Designing a minibinder against a bacterial Fe-S metabolism associated domain

An exposed isoleucine, set on a helix among glutamates and aspartates, marks this site on a bacterial Fe-S metabolism associated domain-containing protein. All structures and binding effects described here were computed, and none was measured.

Target sequence: MVLPEKLQALIEELSLTDEDTRAEILIELADEFEPVTADIATTPYPEENRVPGCESEVFMFARARGDGSYDFHYAIENPQGISAMAMASIIQQTLSGLPADEIKSIPVDIAYQIFGRTLSMGKGQGLMGMVSMLKSVVG

Starting binder, 68 residues: RRRLNVERHYSARQVDQMLEIKERNAERRELWRSGRLTERLFIEEQLLFLFMERYLEPFYRARERRRQ

Modelled complex:
């Protein structure tokens, strides 16, 4: 298996859908997004936690579990960042608790497999930045 | 019932910002919904339009009723 099991299953599901169905699945995932809680981080968020290239003002907070796996927490400050909310939700739901080596193996262009080929270049770069930062912070 | 994501995540100001964005995109959104948009809509635009209609508008209408 090239991707972590839960992420692979989501990608396969999305690959079988038309664009309208893909959009419906993705907005449900965006609605399921759980923003960072105050016990993890509060405003103003540190610049080192900002995801580079994201116009949605995305901040990531990785928390080691002590067994070599991580939990991921996000703040998304621009309210129009629905794609970022969906991506953050996918990361939280499919990658939490996984070993770093599984996370590092994820290609950054998975963003185009999730959102499809009609993803703009600008949003694509930001979403790939979310994956890139994720891979760079795990140990 | 579970509060909507917009209630947990967005301030009242952010909801107003989203409604302004929805209004700025009203013509493009209408062309898309009616099948008259001749250019390709980016997926992130479709997500924005659908999320606003599904989750934001009920919250805005509920907030407006409370102001009355």
């Amino acid at each position: 298996m090239v991707l972590p099991e839960k992420l692979q299953a989501l990608i396969e599901e999305l690959s079988l859908t038309d664009e309208d169905t893909r959009a419906e699945i993705l907005i449900e995932l965006a609605d399921e997004f759980e923003p960072v809680t105050a016990d993890i981080a509060t405003t103003p968020y540190p610049e080192e936690n900002r995801v580079p290239g994201c116009e949605s003002e995305v901040f990531m907070f990785a928390r080691a579990r002590g067994d070599g796996s991580y939990d991921f927490h996000y703040a998304i400050e621009n309210p129009q960042g629905i794609s970022a909310m969906a991506m953050a939700s996918i990361i939280q739901q499919t990658l939490s608790g996984l070993p770093a080596d599984e996370i590092k193996s994820i290609p950054v262009d998975i963003a185009y497999q999730i959102f499809g080929r009609t993803l703009s270049m600008g949003k694509g770069q930001g979403l790939m930045g979310m994956v890139s930062m994720l891979k760079s912070v795990v140990g | 019932r579970r509060r909507l994501n917009v209630e947990r995540h967005y301030s009242a100001r952010q909801v107003d910002q989203m409604l302004e964005i929805k209004e700025r995109n009203a013509e493009r959104r209408e062309l898309w919904r009616s099948g008259r948009l001749t250019e390709r809509l980016f997926i992130e635009e479709q997500l924005l339009f659908l999320f606003m209609e599904r989750y934001l508008e009920p919250f805005y209408r509920a907030r407006e009723r409370r102001r009355q």

The binder laid helix 3 across that isoleucine, target I27. Helix 2 met the target loop at P79 and Q80, while helix 1 lay beside target D31 to P35.

Mutant 1. F42H/L47R/F51D was predicted to bind far more weakly than the starting design, with no reliable pose. Binder L47 had sat among target A23, L26, I27, I82, S83 and F115, F51 beside target I27 and D31, and F42 against target S120. Putting charges on this largely nonpolar surface was probably costly.

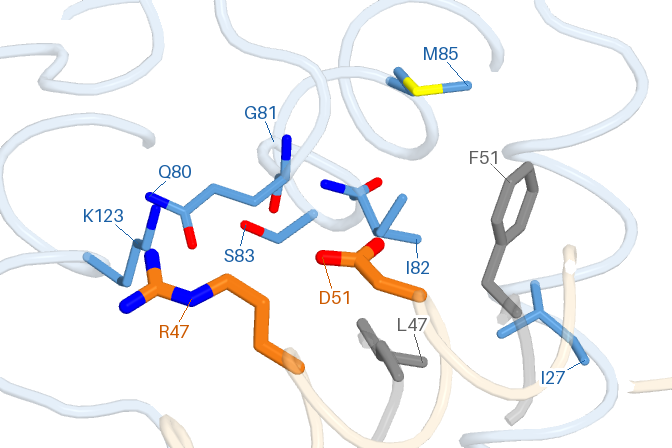
L47R and F51D overlaid on the earlier pose near target I27, I82 and M85, with old side chains gray, new ones orange and target residues blue. Throughout, dashed lines are the polar contacts of just the one model drawn; some don't hold up in repeat predictions, and the text doesn't count them.

Mutant 2. R40S/E44Y/Y55H was computed to be highly unfavorable, and its placement was uncertain. Binder E44 had hydrogen bonded to target S120, Y55 had covered target I27 and D31, and R40 had only grazed target T118. Tyrosine probably could not reproduce the bonds made by the E44 carboxylate.

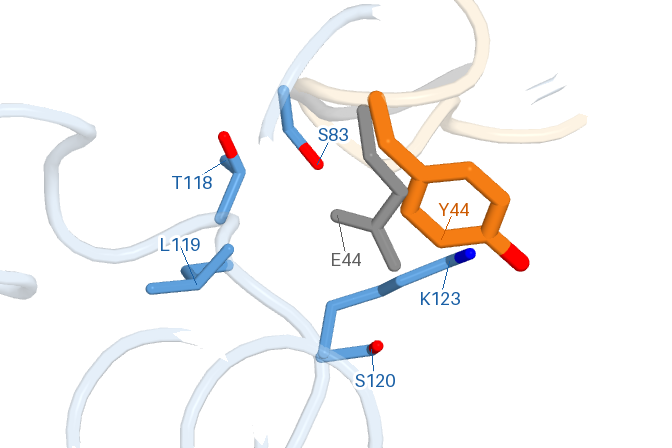
E44Y beside target L119, S120 and K123.

Mutant 3. N5S/I21N/R54A was expected to reduce affinity sharply. No dependable complex emerged, but each helix had been altered at a contact: N5 had hydrogen bonded to target D31 and F33, I21 had touched target Q80, and R54 had made a salt bridge with target E24 that alanine cannot form.

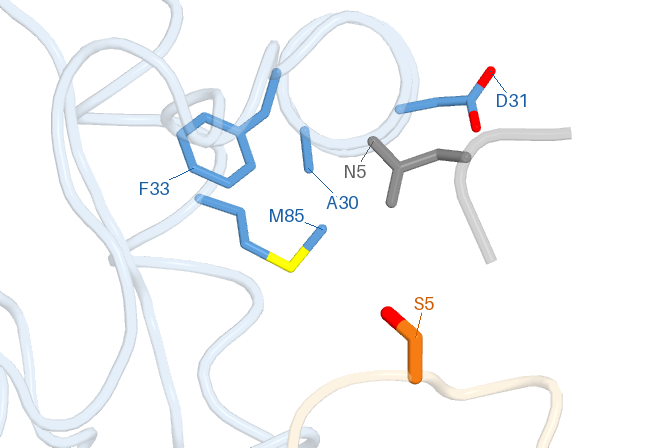
N5S superimposed on the earlier pose, near target D31 and F33.

Mutant 4. R40K/I43F/E44I was predicted to be very harmful and left the binding mode unresolved. Binder I43 had nestled against target A23, F115 and L119, where phenylalanine may be too bulky. Isoleucine at 44 has no polar group for target S120, while the peripheral R40K kept its charge.

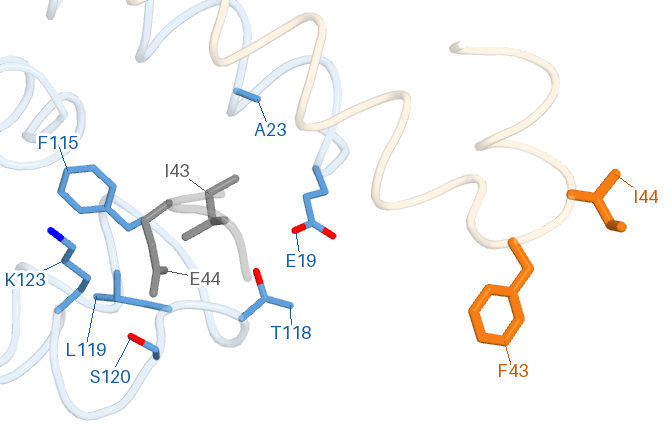
I43F and E44I on the earlier pose, with target A23, F115, L119 and S120.

Mutant 5. For H9M/E44W/Q46H, much weaker binding was predicted, without a trustworthy pose. All three original residues had made hydrogen bonds: H9 to the backbone of target I76, E44 to target S120 and Q46 to target D20. Disrupting these polar links plausibly explained the drop.

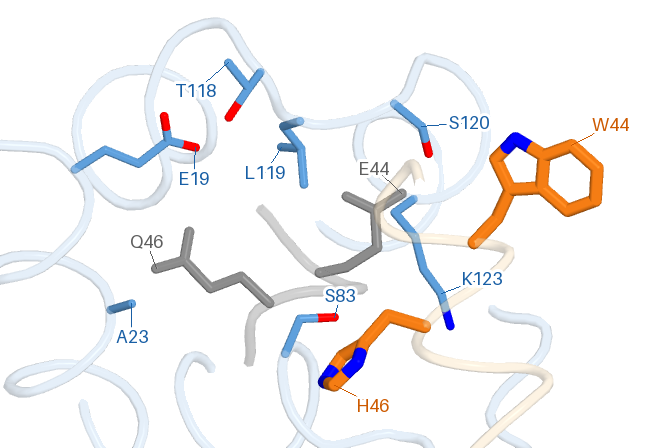
E44W and Q46H on the earlier pose, near target E19, A23, S120 and K123.

Mutant 6. F42P/E44D/F51E was computed to be unfavorable. The shorter D44 kept the hydrogen bonds to target S120, which P42 only brushed. E51 retained target I82 but gave up I27, A30, D31 and M85, and binder N5 lost its contacts. An acid near target D31 may have cost more than new salt bridges from binder R40 and R54 returned.

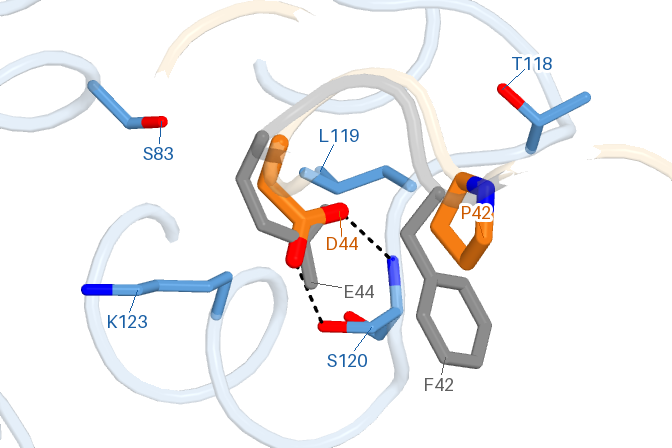
E44D and F42P alongside target T118, S120 and K123.

Mutant 7. A large loss of affinity was expected for L41M/E44D/L47F, which could not be placed with confidence. Binder L41 had hardly reached the target, and D44 had preserved the bonds to target S120 in mutant 6. Suspicion therefore fell on the larger ring in the L47 pocket, although that mutation was not isolated.

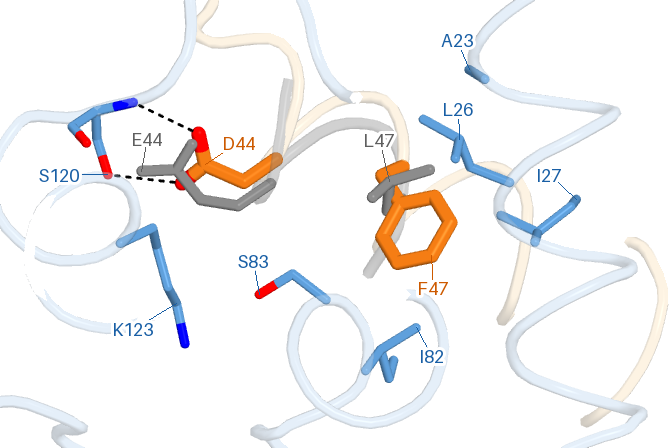
L47F and E44D with target L26, I27, I82 and S120.

Mutant 8. L4F/M18L/I21V was predicted to bind more tightly and became the best design so far. Binder L4 had lacked a steady partner, whereas F4 rested on target D31 and M85. In helix 2, L18 still met target P79 and Q80, and V21 still met Q80. Binder Y55 gained a hydrogen bond to target D31 as N5 lost its contacts. The added aromatic packing may have helped, and all three mutations were carried forward.

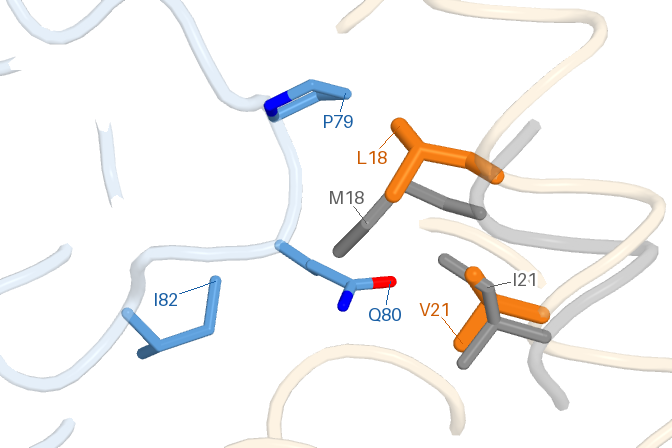
M18L and I21V next to target P79, Q80 and I82.

Mutant 9. L50Q/F51W/R54Y was predicted to be strongly harmful relative to mutant 8 and gave no credible pose. Binder L50 had covered target A23 and I27, F51 had touched target I82, and R54 had paired with target E24 and E28. Added polarity, extra bulk and lost charge could each have contributed.

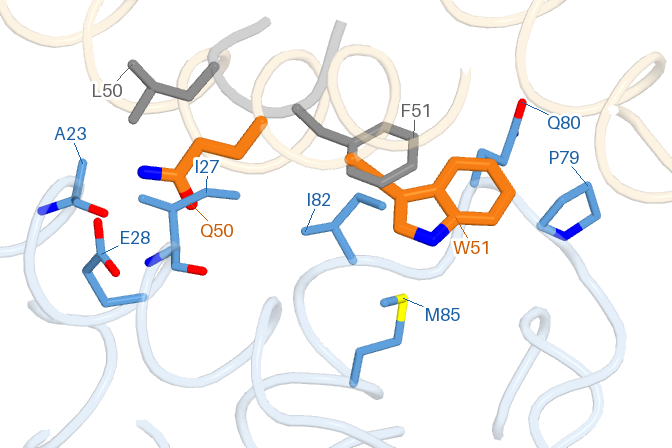
L50Q and F51W laid over the earlier pose, near target A23, I27 and I82.

Mutant 10. F4Y/L48M was expected to reduce affinity. Y4 stayed on target D31 but left M85, while M48 added target I82 to its contact with Q80. Elsewhere, binder Y10 reached target M85, but Q17 and E44 lost packing against target P79 and S120, respectively. The new contacts apparently did not repay the losses.

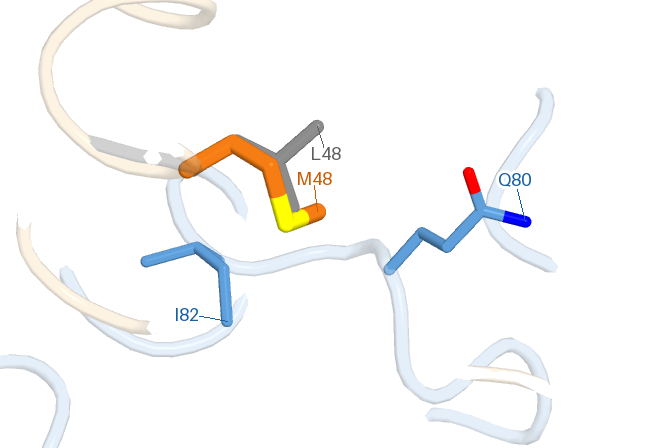
L48M beside target Q80 and I82.

Mutant 11. F42P/F51Y was expected to enhance affinity, and both mutations joined the best design so far. In mutant 8, F51 had lain against target I82 alone; Y51 also reached I27, A30 and D31. A hydroxyl-bearing ring plausibly suits this border between nonpolar and acidic surface. In the loop, P42 gave up packing against target S120. Binder N5 regained its hydrogen bonds, while I43 and Q46 lost some of theirs. Neither mutation could be credited alone.

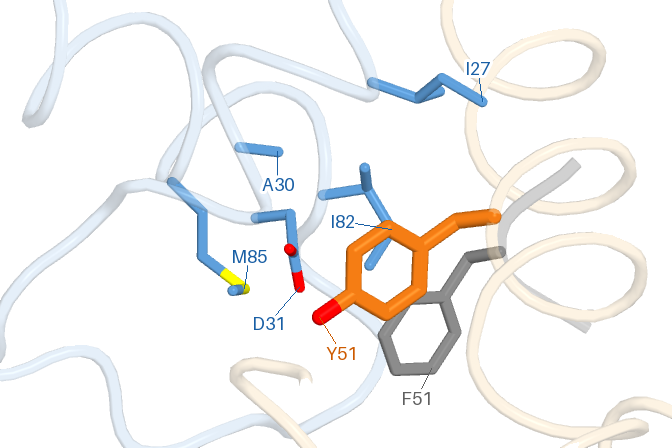
F51Y among target I27, A30, D31 and I82.

Mutant 12. Compared with mutant 11, L18F/E44S was predicted to bind far more weakly. S44 still touched target K123 but lost the hydrogen bonds to S120, probably for lack of reach. F18 traded target Q80 for P79 and I82, and may have crowded its neighbors, since binder Y10 lost its hydrogen bond to P79 and Q17 its packing there.

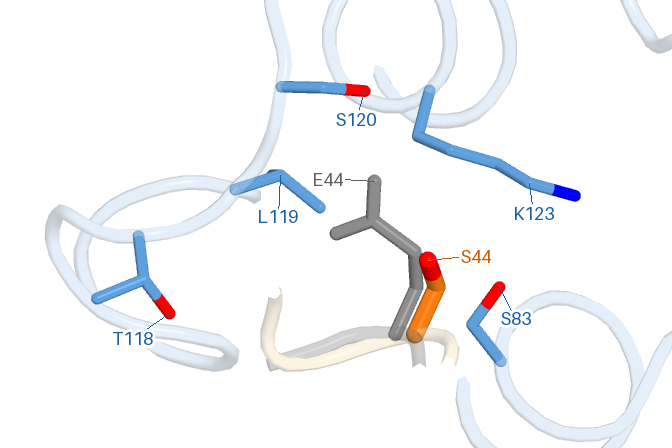
E44S near target S120 and K123.

Mutant 13. N5F/L41Q/P42H was computed to be very unfavorable, with no settled binding mode. Binder L41 and P42 had merely skimmed target T118, whereas N5 had hydrogen bonded to the backbone of target D31 and F33. A phenyl side chain cannot do that, making N5F a plausible cause.

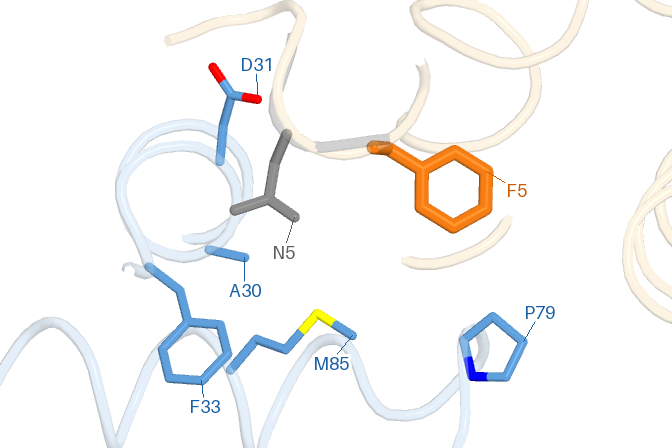
N5F with target A30, D31, F33 and M85.

Mutant 14. I43Q/L48R/R54E was expected to reduce affinity greatly, and no convincing complex was found. Glutamine brought polarity to the spot facing target A23, F115 and L119, and arginine replaced the leucine against target Q80. The charge reversal at 54 probably turned attraction to target E24 into repulsion.

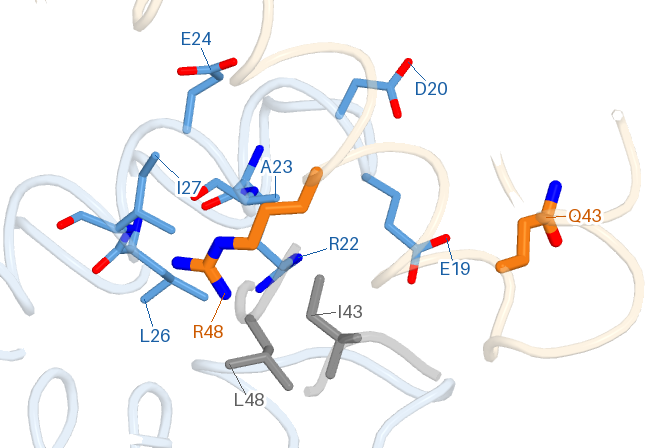
I43Q and L48R on the earlier pose, with target E19, A23, L26 and I27.

Mutant 15. N5H/Q14V/L48Y was predicted to be severely harmful, and its pose remained in doubt. Binder N5 had bonded to the target backbone at D31 and F33, and Q14 at E77. Valine cannot make such a bond, histidine may have had the wrong reach, and tyrosine added bulk where L48 had met target Q80.

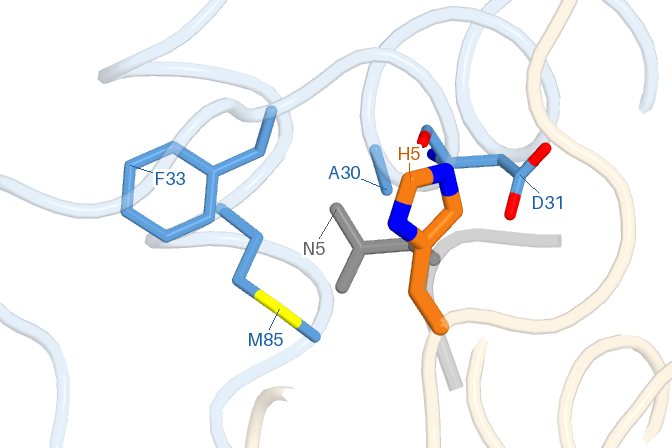
N5H near target A30, D31 and F33.

Mutant 16. Much weaker binding was predicted for N5D/R8E. Neither new residue held a steady contact, so helix 1 lost the N5 hydrogen bonds and the R8 salt bridge to target E34. Binder H9 also let go of E34, and Y51 of target A30 and D31. The added acids were probably repelled by this acidic stretch.

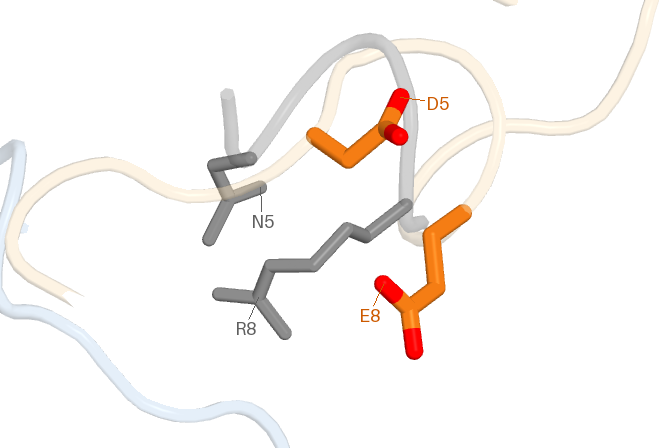
N5D and R8E with the old binder laid onto the new pose, and no target residue near enough to draw.

Mutant 17. L47F/L50I was computed to be strongly unfavorable. F47 touched the same target residues as leucine had, while I50 kept target I27 but lost A23. In helix 1, contacts with target F33, E34 and P35 disappeared. The local contacts hardly explained so large an effect, though the bigger ring may have shifted the binder.

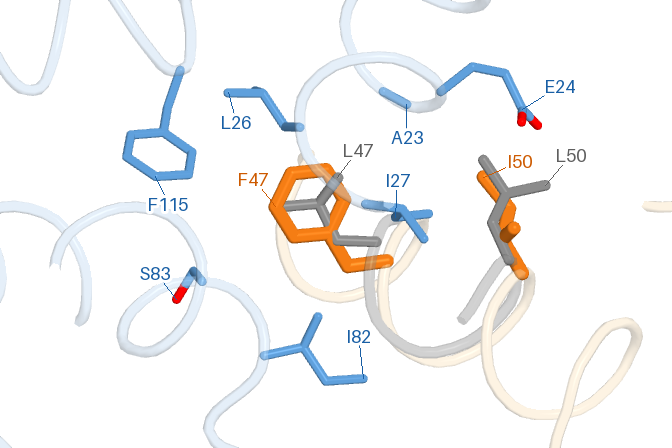
L47F and L50I among target A23, L26, I27, I82 and F115.

Mutant 18. Y10F/L41I/I43S was predicted to be harmful. Lacking the hydroxyl, F10 stayed against target P79 and M85 but lost the hydrogen bond to the P79 backbone. S43 exchanged nonpolar contact with target A23, F115 and L119 for hydrogen bonds to the target backbone, apparently a poor trade. Binder I41 remained peripheral.

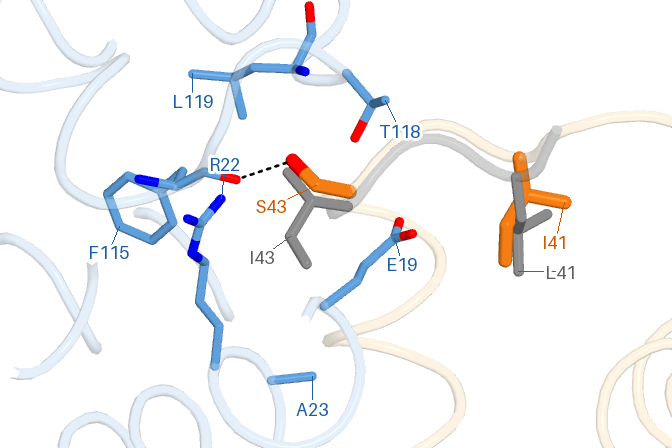
I43S and L41I near target A23, F115, T118 and L119.

Mutant 19. Reduced affinity was expected for F4L/P42V. Binder F4 had by now only grazed target D31, and L4 found no steady partner, while V42 brushed target T118 and S120. Hydrogen bonds rearranged around binder N5, H9 and I43, but the contacts offered no clear explanation.

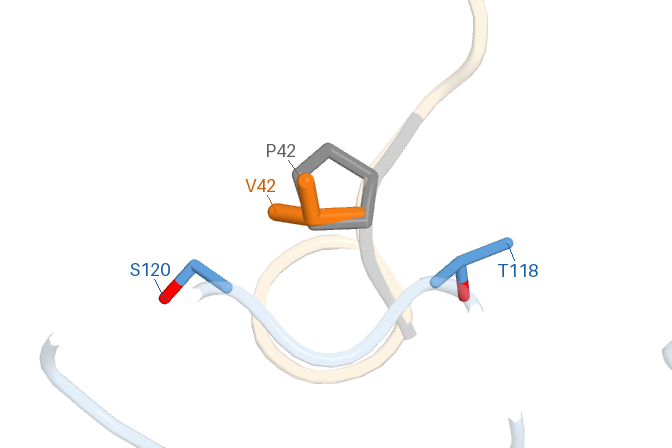
P42V beside target T118 and S120.

The best design overall was mutant 11, which carried L4F/M18L/I21V/F42P/F51Y. It was predicted to bind more tightly than the starting design, through a confidently modelled interface.

Final sequence: RRRFNVERHYSARQVDQLLEVKERNAERRELWRSGRLTERLPIEEQLLFLYMERYLEPFYRARERRRQ

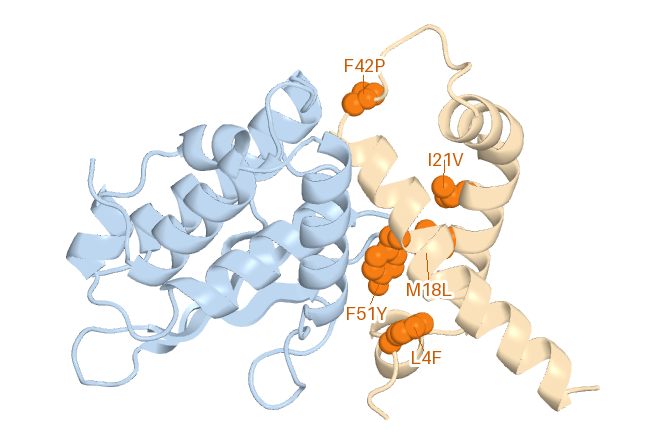
The final complex, with the target pale blue, the binder pale orange and side chains that differ from the start as orange spheres.

Because mutations always came in groups, the preferences at single positions are inferences. The predictions favored a nonpolar face on binder helix 3, with aliphatic I43, L47 and L50 over the patch formed by target A23, I27 and F115, and aromatic Y51 spanning target I82 to D31. Around this core they favored polar partners: binder E44 for target S120, R54 for target E24, R8 for target E34, and N5 and Y10 for the target backbone. Binder F4, L18, V21 and P42 belonged to favorable combinations, with less certain roles.

The predictions argued against charged or polar replacements in the aliphatic core, phenylalanine at binder 43 or 47, and acids at binder 5, 8, 51 or 54, where the target is already acidic. Every mutant that replaced binder N5, I43, E44, L47, L48 or R54 was computed to be unfavorable, so those side chains are the first to preserve.